# Editing a minibinder against a bacterial ACT domain-containing protein

Target, the ACT domain-containing protein: MLKQLSIYAENRKSTLKNITGILEAEQINILGSVTNDSAEYGIVRMVVSEPDKAAQALEKEGYLCKLTDVTGVEVADEIGNLHHLLQALSESNINVDYVYLSFNRNSGKPILIFHTDDITEVEACLTTKGFIVVQEGRF

Starting binder: SPRAERIVRTFTRLAREIVKELMKANGEDPDLPITVVGTVDDRDDIEIVARYPSGGVIGTFIFQVRPPN

A model of the two together, with the target as the first chain:
């Protein structure tokens, strides 16, 4: 399983630039992130090279942050492999709250990041089905 | 860089499919003509923005393909 950093911030371009600047100053890489715009408030979700260090740095700068366990699955860069994973999740009645992309810095392959309940059971299920579940610090 | 340009092309296609699947799951028309645009800056940071036809942002994906520190 991976750790996701959730940053609760105003929905402004300057906010994202400030966050990325703080992480860069700490030499922390953003390995994948997603921002879903809403009229009211934004949540920046990201997977980073050093999640605990990132949370501490952002909290020091006044940001409200949360670390959440998420699943990462390495997929081939074909559309069919993405649909195969999504179909397996649906057939297994795994409720996926949100999904986004990262990449494996070693293999160059895409990683699908998603959040579920019962993450330990979900990762065991996907491993049994032959999917490559990525572990923290291994991408 | 050539590596970052290659990655952004692949990931833009994947991001489009992810957005279409999310739209389908939410009861939206997955064939709605959304735009998904990926860019690479001079630091090899990648940004992918998905928008409705109206111009409203569906979501933004950001990641860095630079080697580890």
């Amino acid at each position: 399983m991976l750790k996701q950093l959730s940053i609760y911030a105003e929905n402004r371009k300057s906010t994202l630039k400030n966050i990325t600047g703080i992480l860069e100053a700490e030499q922390i890489n953003i390995l994948g992130s997603v921002t879903n715009d809403s009229a009211e408030y934004g949540i920046v979700r990201m997977v980073v090279s050093e999640p605990d260090k990132a949370a501490q740095a952002l909290e020091k700068e006044g940001y409200l942050c949360k670390l959440t366990d998420v699943t990462g699955v390495e997929v081939a860069d074909e559309i069919g492999n993405l649909h195969h994973l999504l179909q397996a999740l649906s057939e297994s009645n795994i409720n996926v709250d949100y999904v986004y992309l990262s990449f494996n810095r070693n293999s160059g392959k895409p990683i699908l990041i998603f959040h579920t309940d019962d993450i330990t059971e979900v990762e065991a299920c996907l491993t049994t089905k032959g999917f490559i579940v990525v572990q923290e610090g291994r991408f | 860089s050539p590596r970052a340009e290659r990655i952004v092309r692949t990931f833009t296609r994947l991001a489009r499919e992810i957005v279409k699947e999310l739209m389908k799951a939410n009861g939206e028309d997955p064939d709605l003509p959304i735009t998904v645009v990926g860019t690479v800056d001079d630091r090899d940071d990648i940004e992918i923005v998905a928008r409705y036809p109206s111009g409203g942002v569906i979501g933004t994906f950001i990641f860095q393909v630079r080697p580890p520190n």

All structures and binding outcomes here are computed predictions, not measurements.

## Design 1: T10→N

Problem: If the binder carried T10→N, would it bind the target more strongly?

Solution: No, predicted binding stays about the same. On the binder's first helix, T10 rests against target D77, and asparagine substitutes a hydrogen bond, apparently an even trade. The starting binder remains the parent sequence, the best so far and the base for further edits.

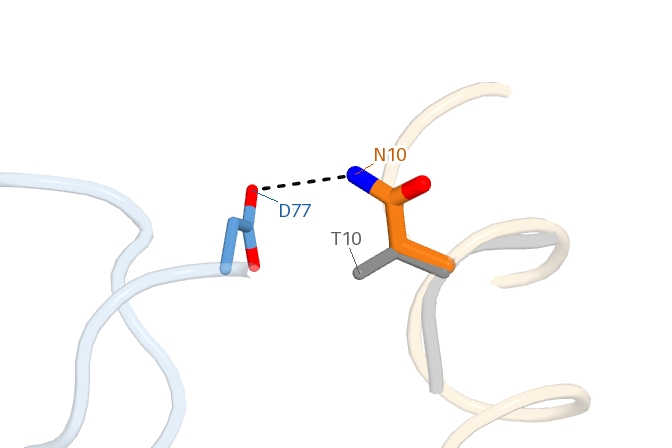
T10→N beside target D77, with the old side chain gray, the new one orange and target residues blue. In every panel, a dashed line is a polar contact in that particular model; the text counts only contacts that most of the models share.

## Design 2: Q64→D

Problem: Does Q64→D compromise recognition of the target?

Solution: No, modelled recognition is unaffected. This side chain on the binder's third strand shifts from target I30 to N29, but the hydrogen bonds to the I30 backbone persist, which may explain the tolerance. The edit is not kept.

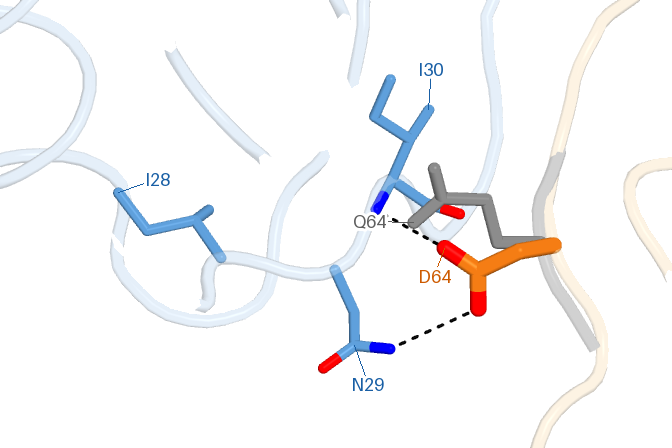
Q64→D with target I28, N29 and I30.

## Design 3: I62→F

Problem: Can I order I62→F without worrying about losing binding?

Solution: Yes, binding is predicted to improve. This third-strand position keeps its hydrogen bonds to target S33, while its side chain moves from target L16 to I30. The larger ring probably fills this hydrophobic patch better. I62→F enters the parent sequence.

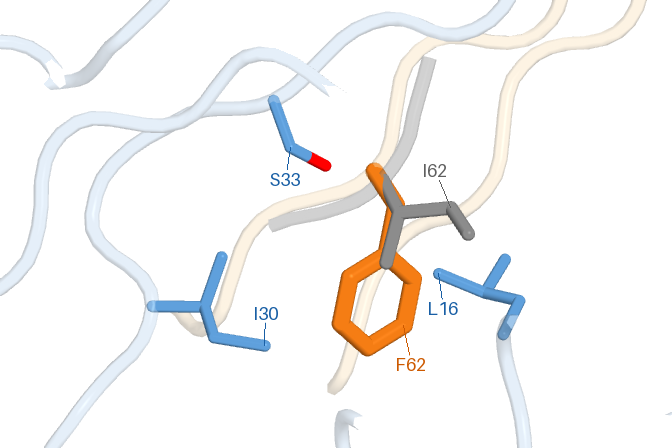
I62→F with target L16, I30 and S33.

## Design 4: R66→W

Problem: Is R66→W neutral as far as binding goes?

Solution: Yes, it is predicted to be neutral. The loop arginine only grazes target N29 and R105, and tryptophan merely brushes N29, so its ring seems to find little to cover. The parent sequence stands.

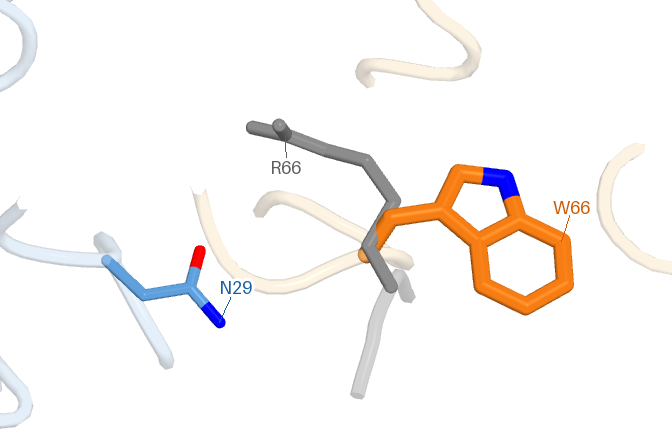
R66→W near target N29.

## Design 5: I18→L + Q64→W

Problem: Would a binder carrying I18→L + Q64→W hold the target more tightly?

Solution: No, predicted binding weakens instead. In the helix, leucine retains target V99 and L112 but loses L82 and L101. Tryptophan keeps the backbone pairing with target I30 and spreads over T20, E24 and N29. Lost hydrophobic packing may outweigh the added contact, though either edit could be responsible. Both are dropped.

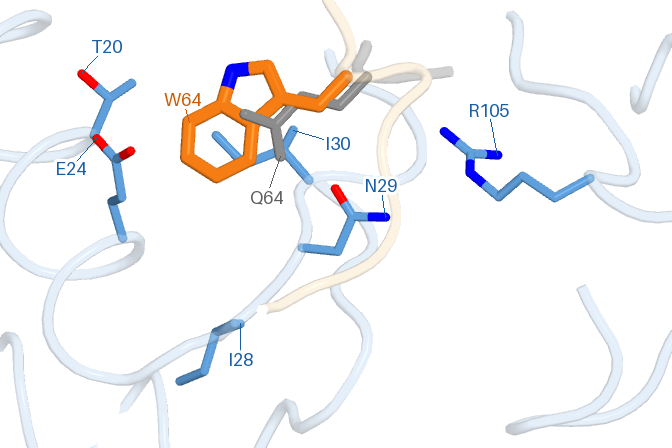
Q64→W with target T20, E24, N29, I30 and R105.

## Design 6: E21→I + I58→H

Problem: Does E21→I + I58→H impair target recognition?

Solution: No, predicted recognition is much the same. Helix position 21 meets target L86 with either side chain. On the strand, histidine loses a backbone hydrogen bond to target N36 and only skims N36 and D37. The effects may be small or may cancel, and the pair is not kept.

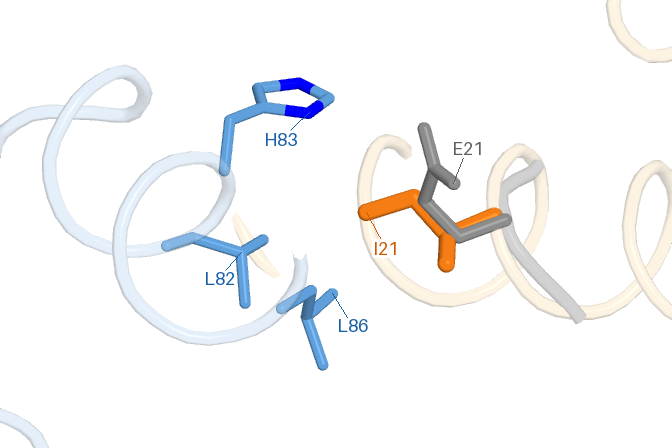
E21→I with target L82, H83 and L86.

## Design 7: R66→E + P67→R

Problem: Can I order R66→E + P67→R without sacrificing binding?

Solution: Yes, binding is expected to hold steady. Glutamate makes no lasting contact where R66 has only faint ones, while the new arginine settles against target N29, which proline hardly reaches. These loop side chains seem to matter little. The parent sequence is unchanged.

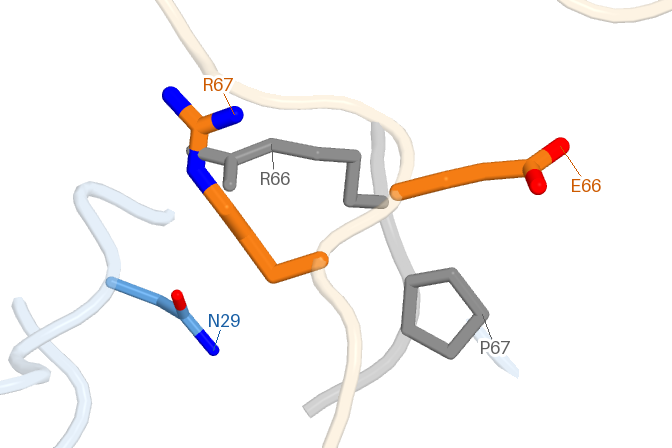
R66→E + P67→R near target N29, with the old binder overlaid on the new pose.

## Design 8: L14→S

Problem: Is L14→S a neutral edit for binding?

Solution: No, it is predicted to be detrimental. On the helix, L14 nestles among target I79, L82 and P110, whereas serine touches only L101. A small polar group probably leaves this hydrophobic surface poorly covered. L14 stays.

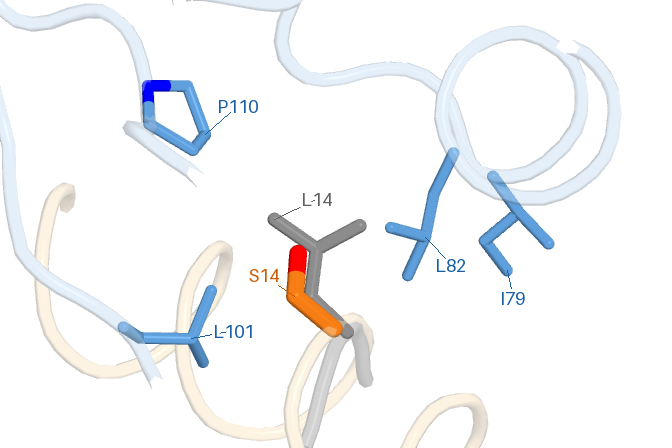
L14→S with target I79, L82, L101 and P110.

## Design 9: L14→D + V57→W

Problem: If the binder carried L14→D + V57→W, would binding get stronger?

Solution: No, it weakens in the model. Aspartate contacts target L82 and L101 but gives up I79 and P110. The loop tryptophan extends beyond target D37 to N11, T35 and N36. Losing leucine is the likelier cause, given the serine result, and burying a charge is usually costly. Neither edit is kept.

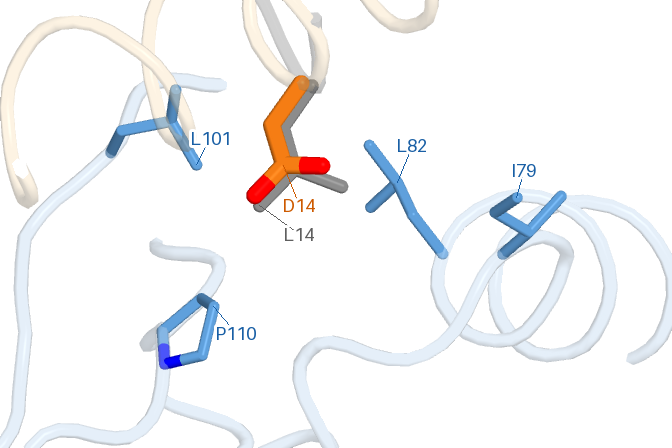
L14→D with target I79, L82, L101 and P110.

## Design 10: R43→E

Problem: Does R43→E compromise recognition?

Solution: No, computed recognition is essentially unaffected, although a salt bridge from this binder loop to target E24 gives way to neighboring negative charges. The contacts do not explain this tolerance. The parent sequence keeps R43.

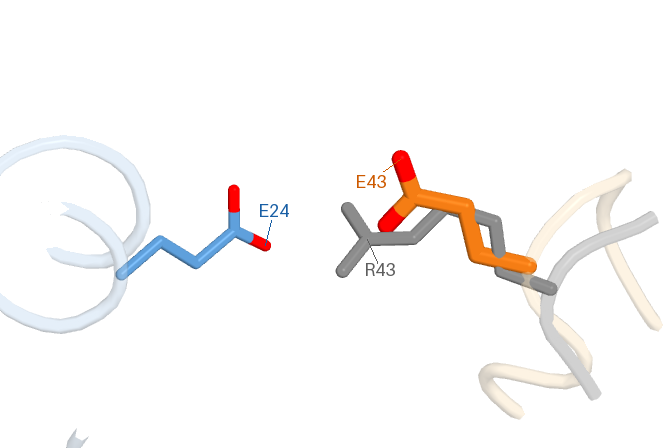
R43→E beside target E24.

## Design 11: F11→M + E21→I

Problem: Can I order F11→M + E21→I without risking weaker binding?

Solution: Yes, predicted binding improves. Methionine touches the same target residues as phenylalanine: L101, S102, F103 and P110. Farther along the helix, isoleucine adds target H83 to its L86 contact. Flexible methionine may fit more comfortably, but neither edit is tested alone. Both join the parent sequence.

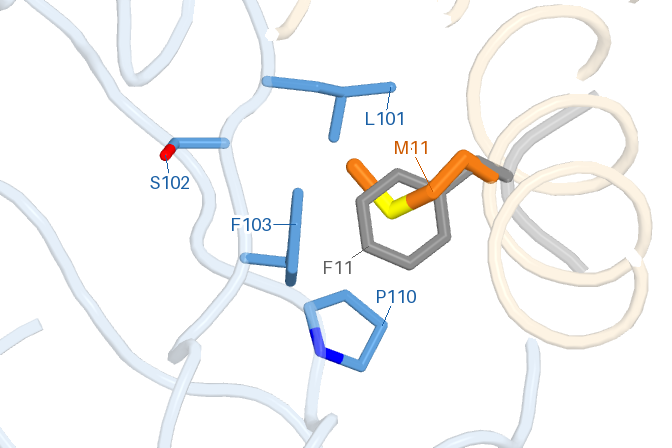
F11→M with target L101, S102, F103 and P110.

## Design 12: F62→D + P68→Y

Problem: Is F62→D + P68→Y neutral for binding?

Solution: No, the prediction is unfavorable. Aspartate preserves the hydrogen bonds to target S33 but loses the ring's contact with I30. The loop tyrosine adds target E24 and a backbone hydrogen bond to N29. Lost hydrophobic contact plausibly dominates, though the edits are not separated. Both are discarded.

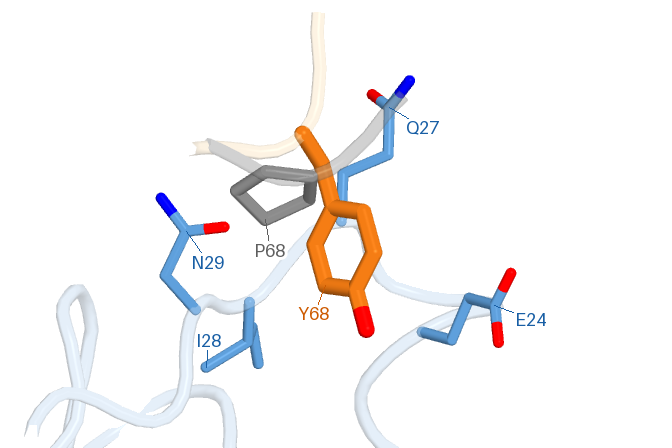
P68→Y with target E24, Q27, I28 and N29.

## Design 13: M11→W + F62→S

Problem: Would M11→W + F62→S strengthen binding?

Solution: No, predicted binding becomes far weaker. Tryptophan loses target L101 and S102 while gaining K109, perhaps because it is too bulky to sit as methionine does. Serine loses target I30 and some hydrogen bonding to S33. Both edits may contribute, and neither is kept.

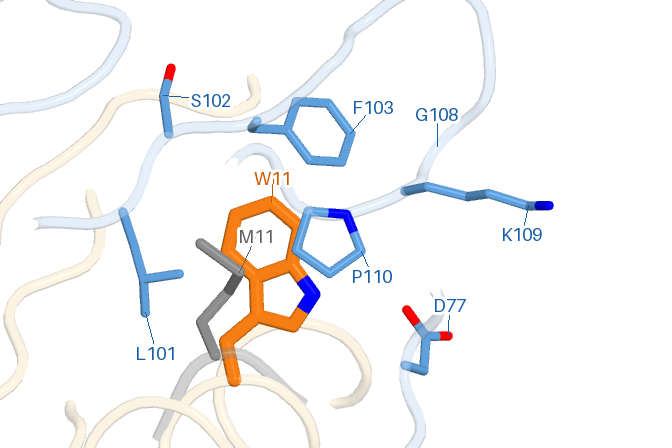
M11→W with target L101, S102, F103, K109 and P110.

## Design 14: M11→R

Problem: Does M11→R compromise recognition of the target?

Solution: Yes, modelled recognition is severely compromised. Arginine retains target F103 but loses L101, S102 and P110, and binder I7 also parts from F103. This largely nonpolar site appears ill suited to a charged group. M11 stays.

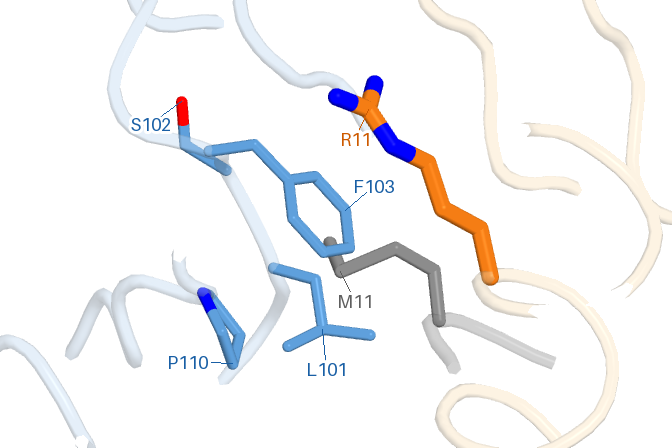
M11→R with target L101, S102, F103 and P110.

## Design 15: I18→Y + F61→M

Problem: Can I order I18→Y + F61→M without worrying about binding?

Solution: No, binding is expected to drop. Tyrosine trades target L101 and L112 for L86, and binder L14 also loses L101. On the strand, methionine keeps target V34 and Y100 and adds L101. The bulky tyrosine may disturb the helix's fit, but its effect is not isolated. The parent sequence stands.

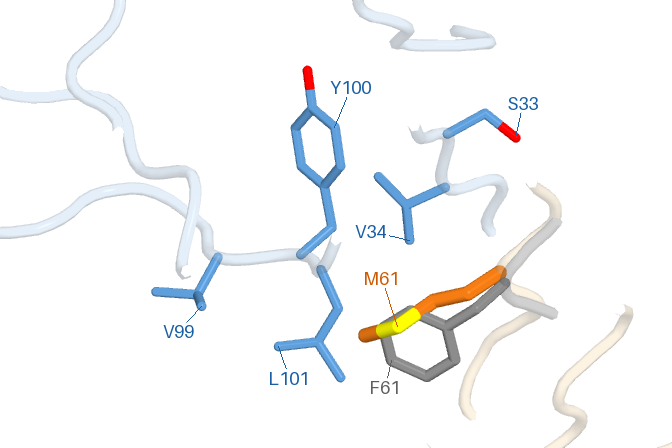
F61→M with target V34, Y100 and L101.

## Design 16: R13→D

Problem: Is R13→D neutral as far as binding goes?

Solution: Yes, it is neutral in the model. The helix arginine hydrogen-bonds to the backbone of target D77 and leans on I79, while aspartate only grazes I79. Those contacts appear dispensable. The edit is not carried forward.

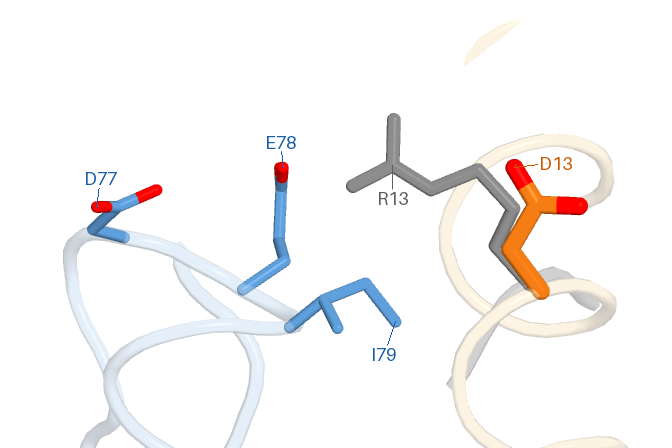
R13→D with target D77, E78 and I79.

## Design 17: I21→A + Q64→S

Problem: If the binder carried I21→A + Q64→S, would it bind more strongly?

Solution: No, computed binding weakens. Alanine loses target H83 and scarcely reaches L86. Serine keeps the backbone pairing with target I30 but loses glutamine's side-chain contacts there. Either shortening could account for the loss, and both are dropped.

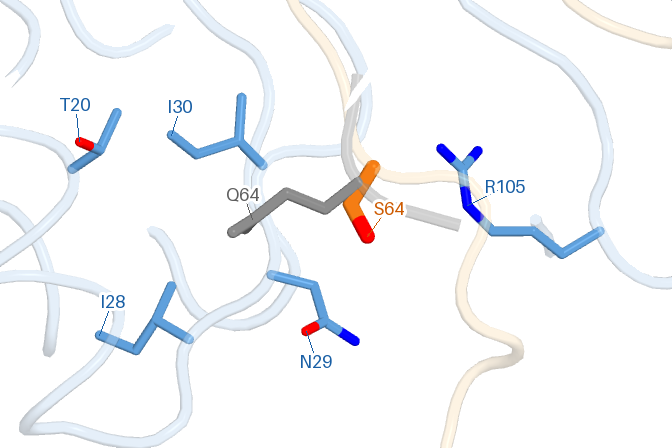
Q64→S with target T20, I28, N29, I30 and R105.

## Design 18: F63→M

Problem: Does F63→M impair recognition of the target?

Solution: No, predicted recognition improves. On the third strand, phenylalanine lies against target G32, whereas methionine reaches L101 and F103. These hydrophobic side chains probably offer better packing than glycine can. F63→M joins the parent sequence.

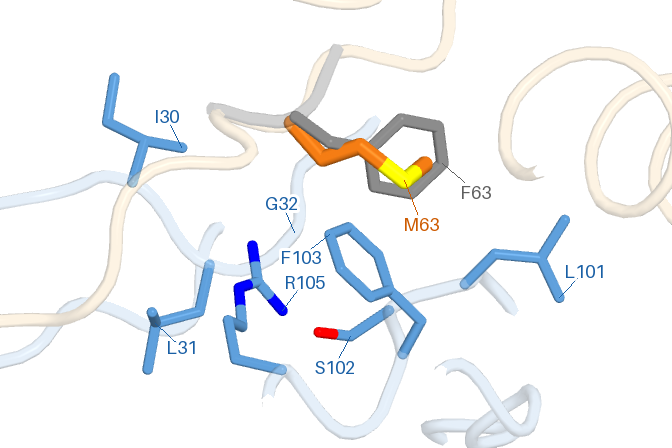
F63→M with target G32, L101 and F103.

## F11→M + E21→I + I62→F + F63→M

The best design overall combines these edits and is predicted to bind far better than the starting binder, with a confidently modelled interface.

Final binder: SPRAERIVRTMTRLAREIVKILMKANGEDPDLPITVVGTVDDRDDIEIVARYPSGGVIGTFFMQVRPPN

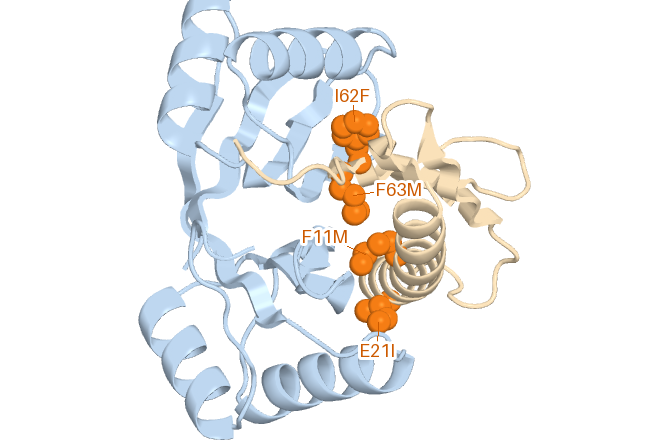
The whole final complex, with the target pale blue, the binder pale orange and side chains that differ from the start as orange spheres.

## What this target wants from a binder

The predictions favor a hydrophobic helix face, formed by binder M11, L14, I18 and I21, against target L82, L86, V99, L101 and P110. Medium-sized nonpolar side chains suit it best. They also favor a strand whose backbone pairs with target I30, S33, T35 and D37. Along it, binder F61 covers target V34 and Y100, aromatic F62 meets target L16 and I30, and flexible M63 reaches target L101 and F103.

In the binder, the predictions argue most directly against arginine at 11 and serine at 14. Paired edits suggest, less firmly, avoiding tryptophan at 11, aspartate at 14, leucine or tyrosine at 18, alanine at 21 and small polar residues at 62. Positions 10, 13, 43, 66 and 67 tolerate the edits tried, and 64 accepts aspartate. Overall, predicted binding seems to depend more on well-fitted hydrophobic side chains than on individual polar side-chain contacts.